The target is heat shock protein beta-11 from termites (Termitoidae), possibly a single domain of it.

Target sequence: MGEVEELALESRGCVVSYSSSSCGSYDECSKIIDGQRNTYWCTTGLYPQVFILTFPNPVIISSVKIRSYFVRLISLEKSSAESPQRFEYVCETELDVTDHCHQVESLHEAKFIARHLRFTIKSGYDHICAVYRVEVHGVQNKSGGDEIRDDETDIPESVGLVTTPKRQAGRN

Starting minibinder sequence: SLAERIMEEIKGFSKEEFVEYVIEKISSGEPMDPDSYFSAEIVYYLKEEMGMTIEEMNAARRKIYKYVEENR

Co-folded model of the target and the binder:
């Protein structure tokens, strides 16, 4: 049984598998997952701006949070394919504008399985916005060959081994 | 490449000198497109070598776009 942990770190095997703004030999977009508080990726060019985070194996995600600057509309999509394709909509969020450098916002707090997450910044509050960090919390299935089961039920009890069900209104 | 030439030409510039440089280049058509001065390589240079903050880069970009709009 794995513990919930931060998954979106290069040290945990997460990579940026695509970025719409890449800078030759400077890997700016990987700064989103380098674990450093003050590094960031700036958008360049016109909206939309896109990046894809890819985990080494499918994971059970419980939350997605972003630390950013002047991002307005951002969408999240998921894929469980071996390569980053066949994306499915998860959510779209309009972040508030702030007087400070940093927006800290929860994008999603329900469980789902994914190997790839695609973030699309559809608009910002200025020409350039930035992402400092994306935090993905969940359970990583790295070794041991364990099978992850998606036994969904609105019944909140556990009779035996419990896989985490989809949690929309499951408790209410 | 154009980004490489621009980066070589702005070497050692202050933040204000960059804005003046871009306006001068646009006015002489070398090139006229303001987006040419904010490619990924140039933004990296402004950020890491010139030490521009995001707010400063946005202010510079707004000044340049305003110039282009006023001089069309």
């Amino acid at each position: 049984m794995g513990e919930v942990e931060e998954l979106a770190l290069e040290s945990r095997g997460c990579v940026v598998s695509y970025s719409s703004s890449s800078c030759g030999s400077y890997d700016e977009c990987s700064k989103i997952i380098d674990g450093q508080r003050n590094t960031y990726w700036c958008t360049t060019g016109l909206y939309p701006q896109v990046f894809i985070l890819t985990f080494p194996n499918p994971v059970i995600i419980s939350s997605v949070k972003i630390r950013s600057y002047f991002v307005r509309l951002i969408s999240l999509e998921k894929s469980s394919a071996e390569s980053p394709q066949r994306f499915e909509y998860v959510c779209e969020t309009e972040l508030d504008v702030t007087d400070h450098c940093h927006q800290v916002e929860s994008l999603h707090e329900a469980k789902f399985i994914a190997r790839h997450l695609r973030f699309t910044i559809k608009s910002g509050y200025d020409h350039i916005c930035a992402v400092y960090r994306v935090e993905v919390h969940g359970v990583q299935n790295k070794s041991g060959g364990d099978e992850i089961r998606d036994d969904e039920t609105d019944i909140p009890e556990s009779v035996g081994l419990v896989t985490t069900p989809k949690r929309q209104a499951g408790r209410n | 490449s154009l980004a490489e030439r621009i980066m070589e030409e702005i070497k050692g510039f202050s933040k204000e000198e960059f804005v003046e440089y871009v306006i001068e280049k646009i006015s002489s058509g070398e090139p006229m497109d303001p987006d040419s001065y904010f490619s990924a390589e140039i933004v990296y240079y402004l950020k890491e070598e010139m030490g521009m903050t995001i707010e400063e880069m946005n202010a510079a970009r707004r000044k340049i776009y305003k110039y282009v709009e006023e001089n069309r």

All structures here are computer models, and every effect on binding is predicted from them rather than measured.

One would expect the first step's A40M, K47I variant to bind more weakly than the starting design. Both positions lie in the binder's third helix, where Ala40 rests on the target's Cys23, while Lys47 forms a salt bridge with the target's Glu28, packs on its Tyr40 and hydrogen-bonds to that residue's backbone. The variant has no reliable pose, but isoleucine cannot supply those polar bonds, and methionine needs more room than alanine. The starting design remains the parent sequence.

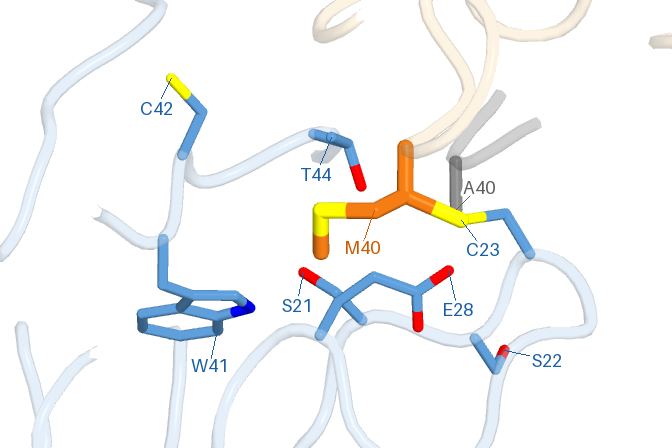
A40M near the target's Ser21, Cys23 and Thr44, with the old side chain in gray, the new one in orange and target residues in blue. In every panel, a dashed line is a polar contact in that particular model; a bond that most other predictions lack is treated as absent in the text.

Next come I54F and R62Y in the fourth helix, which are predicted to hurt binding. In the parent sequence, Ile54 lies against the target's Tyr40 and Tyr69, and Arg62 pairs with its Asp126. The model cannot place the variant with confidence. A bulky ring at 54 or the missing charge at 62 could be responsible, and neither substitution is kept.

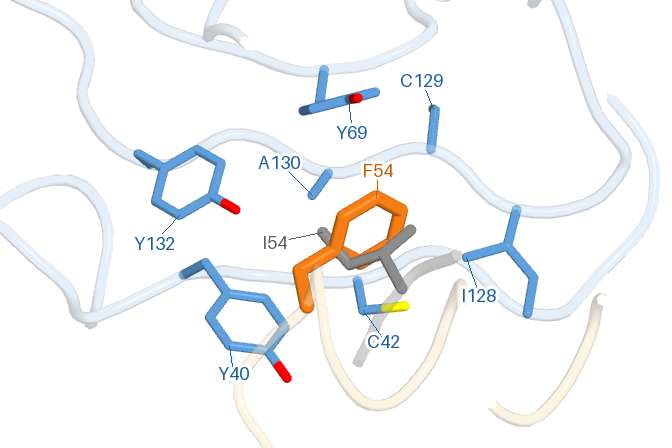
I54F among the target's Tyr40, Tyr69 and Ile128.

From what the model says, E41Q with I54Q likely diminishes binding greatly. The first removes the charge from a third-helix residue touching the target's Cys23, and the second puts a polar amide where Ile54 meets the target's tyrosines. No dependable pose emerges, though the loss of hydrophobic packing is a plausible cause. Both are dropped.

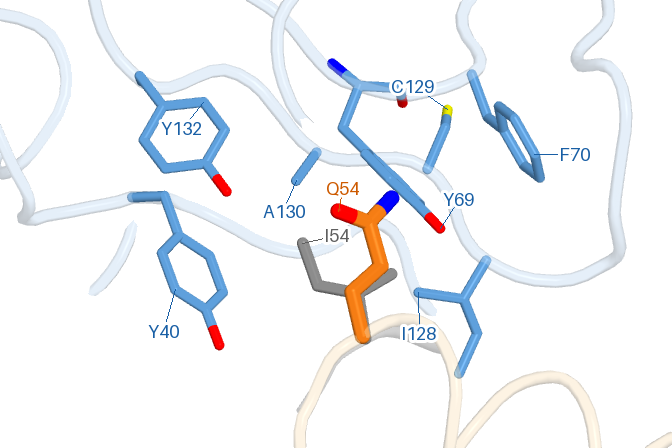
I54Q, overlaid on the earlier design's pose, near the target's Tyr40, Tyr69 and Phe70.

The I54M and M57W substitutions sharply reduce predicted affinity. The binder's Met57, about a turn along the helix from Ile54, only grazes the target's Cys42 and Ile128. Tryptophan might seem a way to fill that space, but it may be too large, or methionine may replace Ile54 poorly. The pose is too uncertain to tell, and the parent sequence stands.

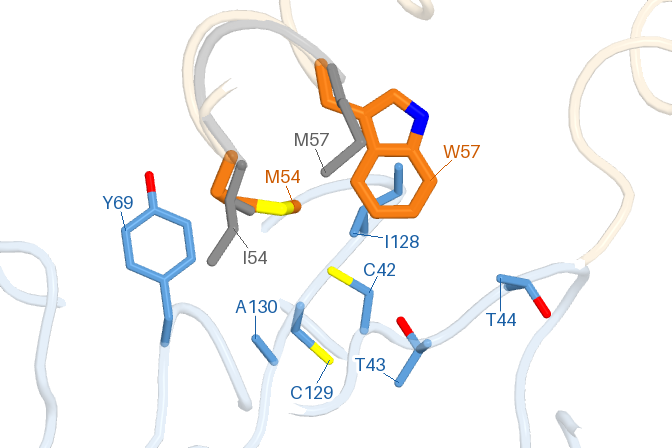
I54M and M57W, overlaid on the earlier design's pose, near the target's Cys42, Tyr69 and Ile128.

With N58V and R61Q, one would expect weaker binding. Both fourth-helix residues face a target loop: Asn58 packs on Asp126 and Ile128 and hydrogen-bonds to the backbone of His127 and Ile128, while Arg61 leans on His127. The variant's placement is unclear, but valine has no side-chain group to make those hydrogen bonds. The pair is discarded.

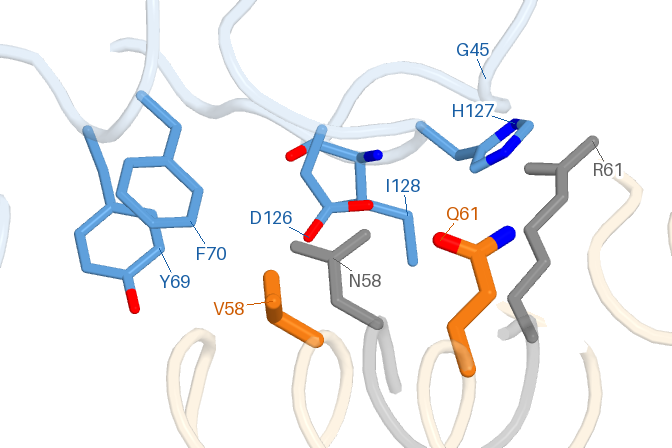
N58V and R61Q beside the target's Asp126, His127 and Ile128.

Consider E41F and R61Y, which help predicted binding a great deal. Phe41 only brushes the target's Cys23, whereas Tyr61 extends arginine's contact with His127 to the target's Gly45 and Ile128 and hydrogen-bonds to its Thr44 backbone. A ring tipped with a hydroxyl appears well suited to lying between these loops, although its effect is not separated from that of Phe41. Elsewhere, the binder's Pro34, Asp35 and Tyr37 gain contacts, while its Tyr44 leaves the target's Glu28 and its Ile54 leaves the target's Tyr40. This variant becomes the parent sequence.

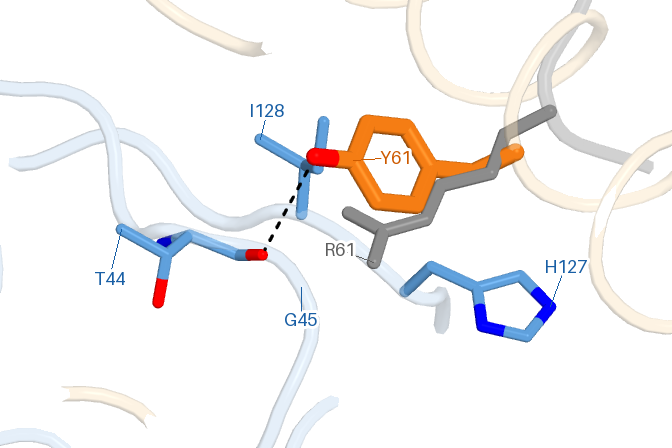
R61Y with the target's Thr44, Gly45, His127 and Ile128.

According to the model, Y44R with M57I likely enhances binding substantially. The binder's Tyr44, in the third helix, has no stable contact in the parent sequence. Arginine there packs on the target's Cys23, Tyr26 and Glu28 and forms a salt bridge with Glu28, suggesting that a long, positive side chain suits this acidic spot. Ile57, like the methionine before it, is only marginally in contact. The binder also shifts, trading the previous step's gains at 34, 35 and 37 for Asp35 on the target's Leu46 and Val43 on its Ile128. Both substitutions join the parent sequence.

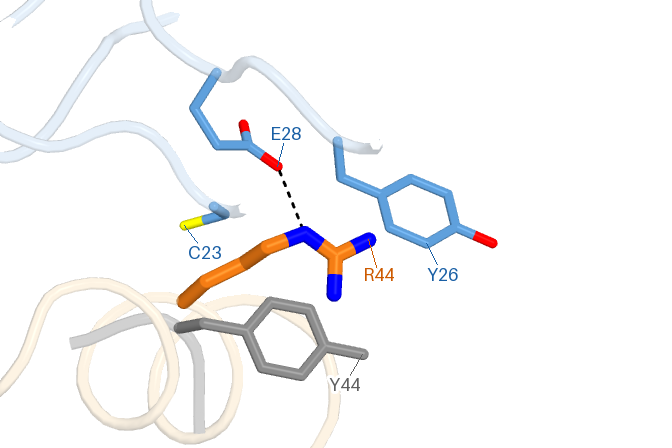
Y44R with the target's Cys23, Tyr26 and Glu28.

The S39H and R44Y substitutions greatly reduce modelled affinity. In a binder loop, His39 packs on the target's Thr44 and Leu46, where serine hardly reached Thr44. The restored Tyr44 touches the target's Tyr26 and Glu28 but lacks the salt bridge and the Cys23 contact. The pose moves, drawing the binder's Val43 and Ile54 off the target's Ile128. This supports a preference for arginine at 44, though His39 may share the blame, and neither is kept.

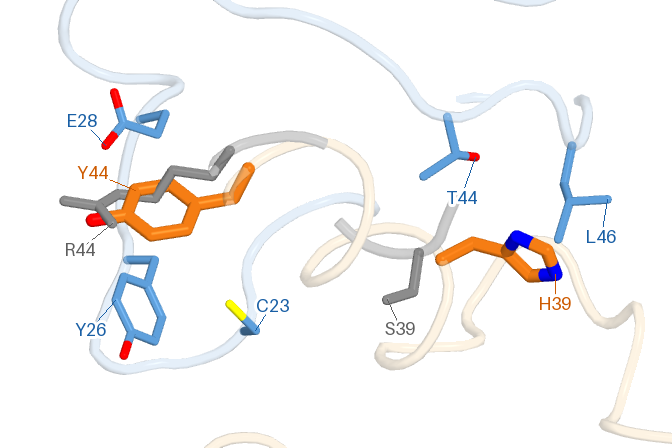
R44Y and S39H near the target's Tyr26, Glu28, Thr44 and Leu46.

One would expect the I54M, Y61H variant to bind far more weakly than the parent sequence. The binder's Ile54 now sits against the target's Tyr69, Ile128, Cys129 and Ala130, and its Tyr61 covers Gly45, His127 and Ile128. With no trustworthy pose, one can only infer that flexible methionine or the smaller, more polar histidine fits less well. The parent sequence is unchanged.

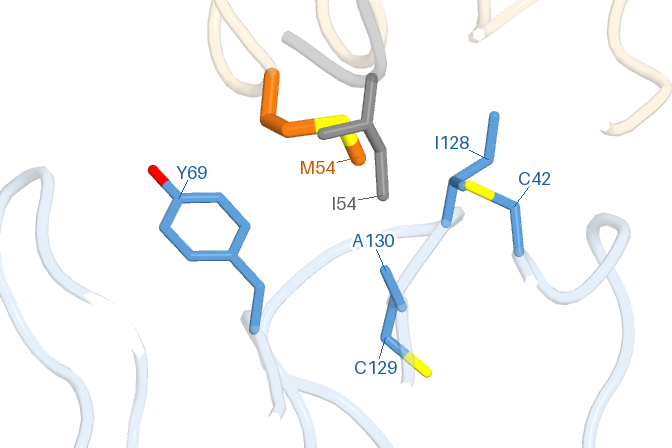
I54M near the target's Tyr69, Ile128, Cys129 and Ala130.

The following step makes D35E and R62K, which are predicted to hurt binding badly. Both preserve charge. Glu35, in a binder loop, loosens the contact with the target's Leu46, and Lys62 retains the salt bridge to its Asp126. These small differences do not explain so large a drop. Both substitutions are left behind.

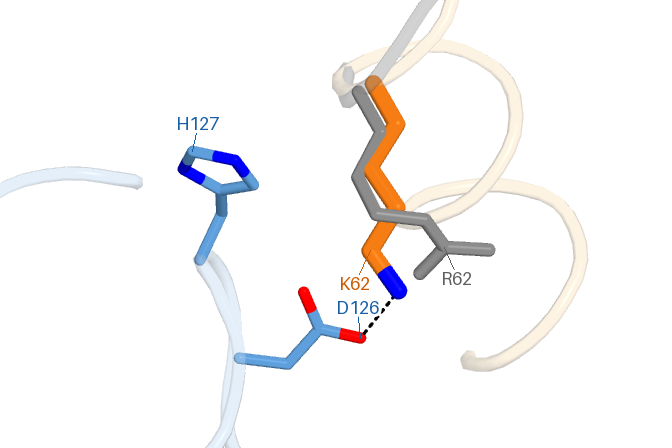
R62K beside the target's Asp126 and His127.

The model suggests that A40S with N58K greatly diminishes binding. The binder's Ala40 now rests on the target's Ser21, and serine is more polar and less favorable in a helix. Lysine at 58 is probably too long to reproduce asparagine's bonds to the target's His127 and Ile128 backbone. The variant finds no convincing pose and is not retained.

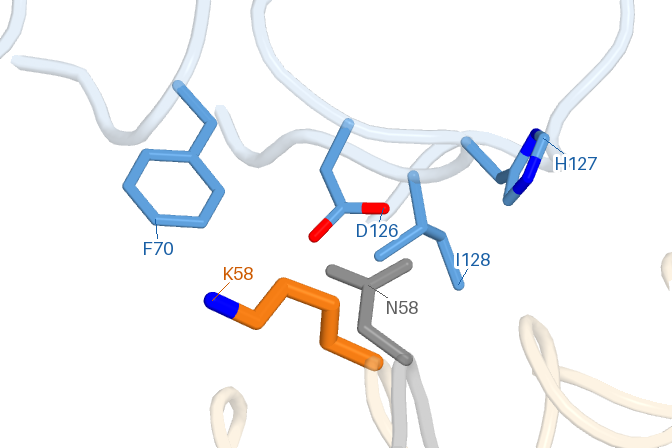
N58K near the target's Phe70, Asp126, His127 and Ile128.

Together, I54V and N58S strongly reduce computed affinity. Val54 keeps the target's Tyr69 and Ala130 and picks up its Tyr40 and Phe70, but gives up Ile128 and Cys129. Ser58 hydrogen-bonds to the target's Asp126 in place of the His127 and Ile128 backbone. New contacts by these shorter side chains apparently fail to replace the grip around Ile128, so the parent sequence stays.

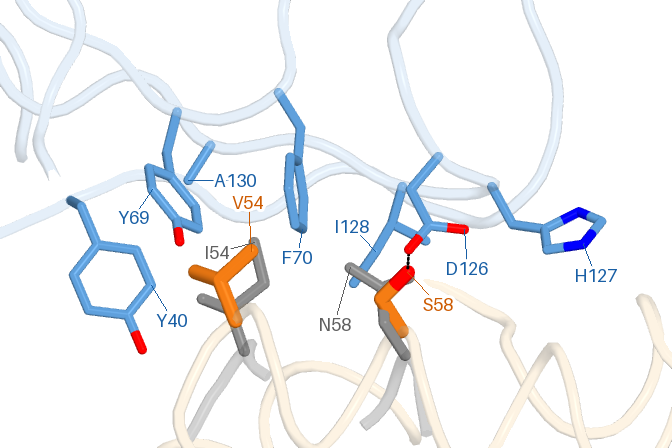
I54V and N58S with the target's Tyr69, Phe70, Asp126 and Ile128.

For A40Q with K47R, one would expect much weaker binding. Gln40 reaches beyond the target's Ser21 to Ser22 and Thr44, bonding to the Ser22 backbone. Arg47 keeps lysine's interactions and adds a hydrogen bond to the target's Tyr40. However, the pose shifts, and the binder's Asp35, Phe41 and Val43 lose their hold on the target's Leu46, Cys23 and Ile128, respectively. The larger side chains may win local bonds at the expense of overall fit. Neither is adopted.

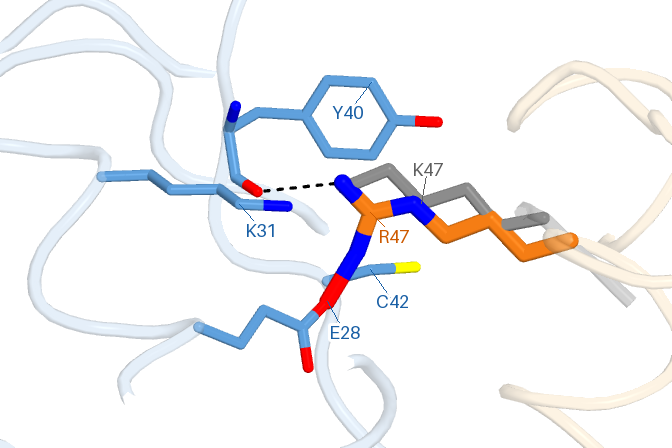
K47R with the target's Glu28, Lys31 and Tyr40.

Now take F38M and E55M, which leave predicted binding about the same. In a binder loop, Met38 settles on the target's Thr44, Gly45, His127 and Ile128, an area phenylalanine only skims. In the fourth helix, Met55 loses glutamate's hydrogen bond to the target's Tyr69 but packs on Tyr69 and Phe70. Gains and losses here and among neighboring contacts may cancel, and the parent sequence is retained.

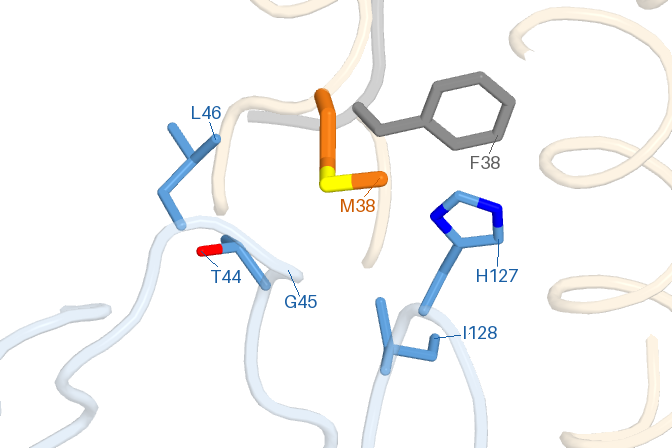
F38M near the target's Thr44, Gly45, His127 and Ile128.

From what the model says, K47Y with I54M likely weakens binding severely. Tyrosine cannot maintain the salt bridge from the binder's position 47 to the target's Glu28, and methionine again replaces the branched isoleucine beside the target's Tyr69 and Ile128. Without a reliable pose, their effects cannot be told apart. Both are dropped.

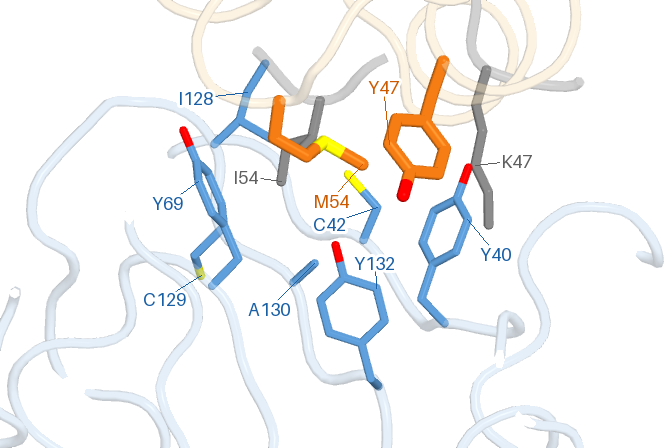
I54M and K47Y near the target's Tyr40, Tyr69 and Ile128.

The best design overall carries E41F, Y44R, M57I and R61Y. It has a confidently modelled interface and is predicted to bind far better than the start.

Its sequence is: SLAERIMEEIKGFSKEEFVEYVIEKISSGEPMDPDSYFSAFIVRYLKEEMGMTIEEINAAYRKIYKYVEENR

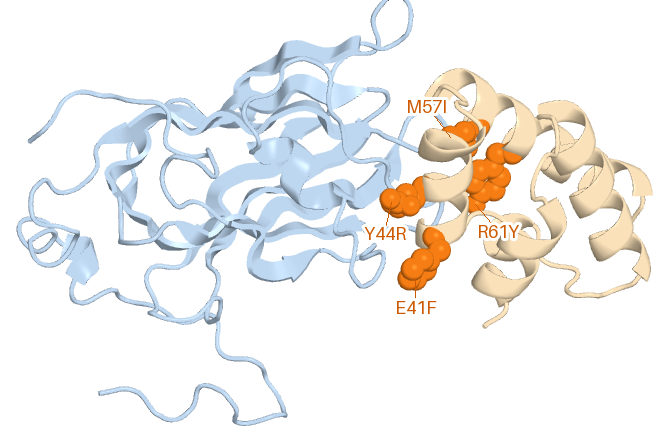
The final complex, with the target in pale blue, the binder in pale orange and side chains that differ from the start as orange spheres.

The predictions favor a binder that holds this target with two helices, though paired substitutions make each positional preference an inference. On the third helix, they favor positive side chains, Arg44 and Lys47, at the target's Glu28, with Glu48 pairing with its Lys31. Position 40 appears to suit a small alanine, and Phe41 lies on the target's Cys23.

On the fourth helix, the models favor branched, hydrophobic Ile54 against the target's Tyr69 and Ile128, and Asn58 bonded to the backbone of its His127 and Ile128. Aromatic Tyr61 spans the target's Gly45 and His127, and Arg62 meets its Asp126. Binder positions 38 and 55 tolerate methionine, at least together.

The predictions argue against removing the positive charges near the target's Glu28, enlarging binder position 40, or replacing Ile54 or Asn58, since every variant that does so fares worse. They also caution against trusting conservative swaps, or extra contacts that come with a looser hold on the target's Ile128.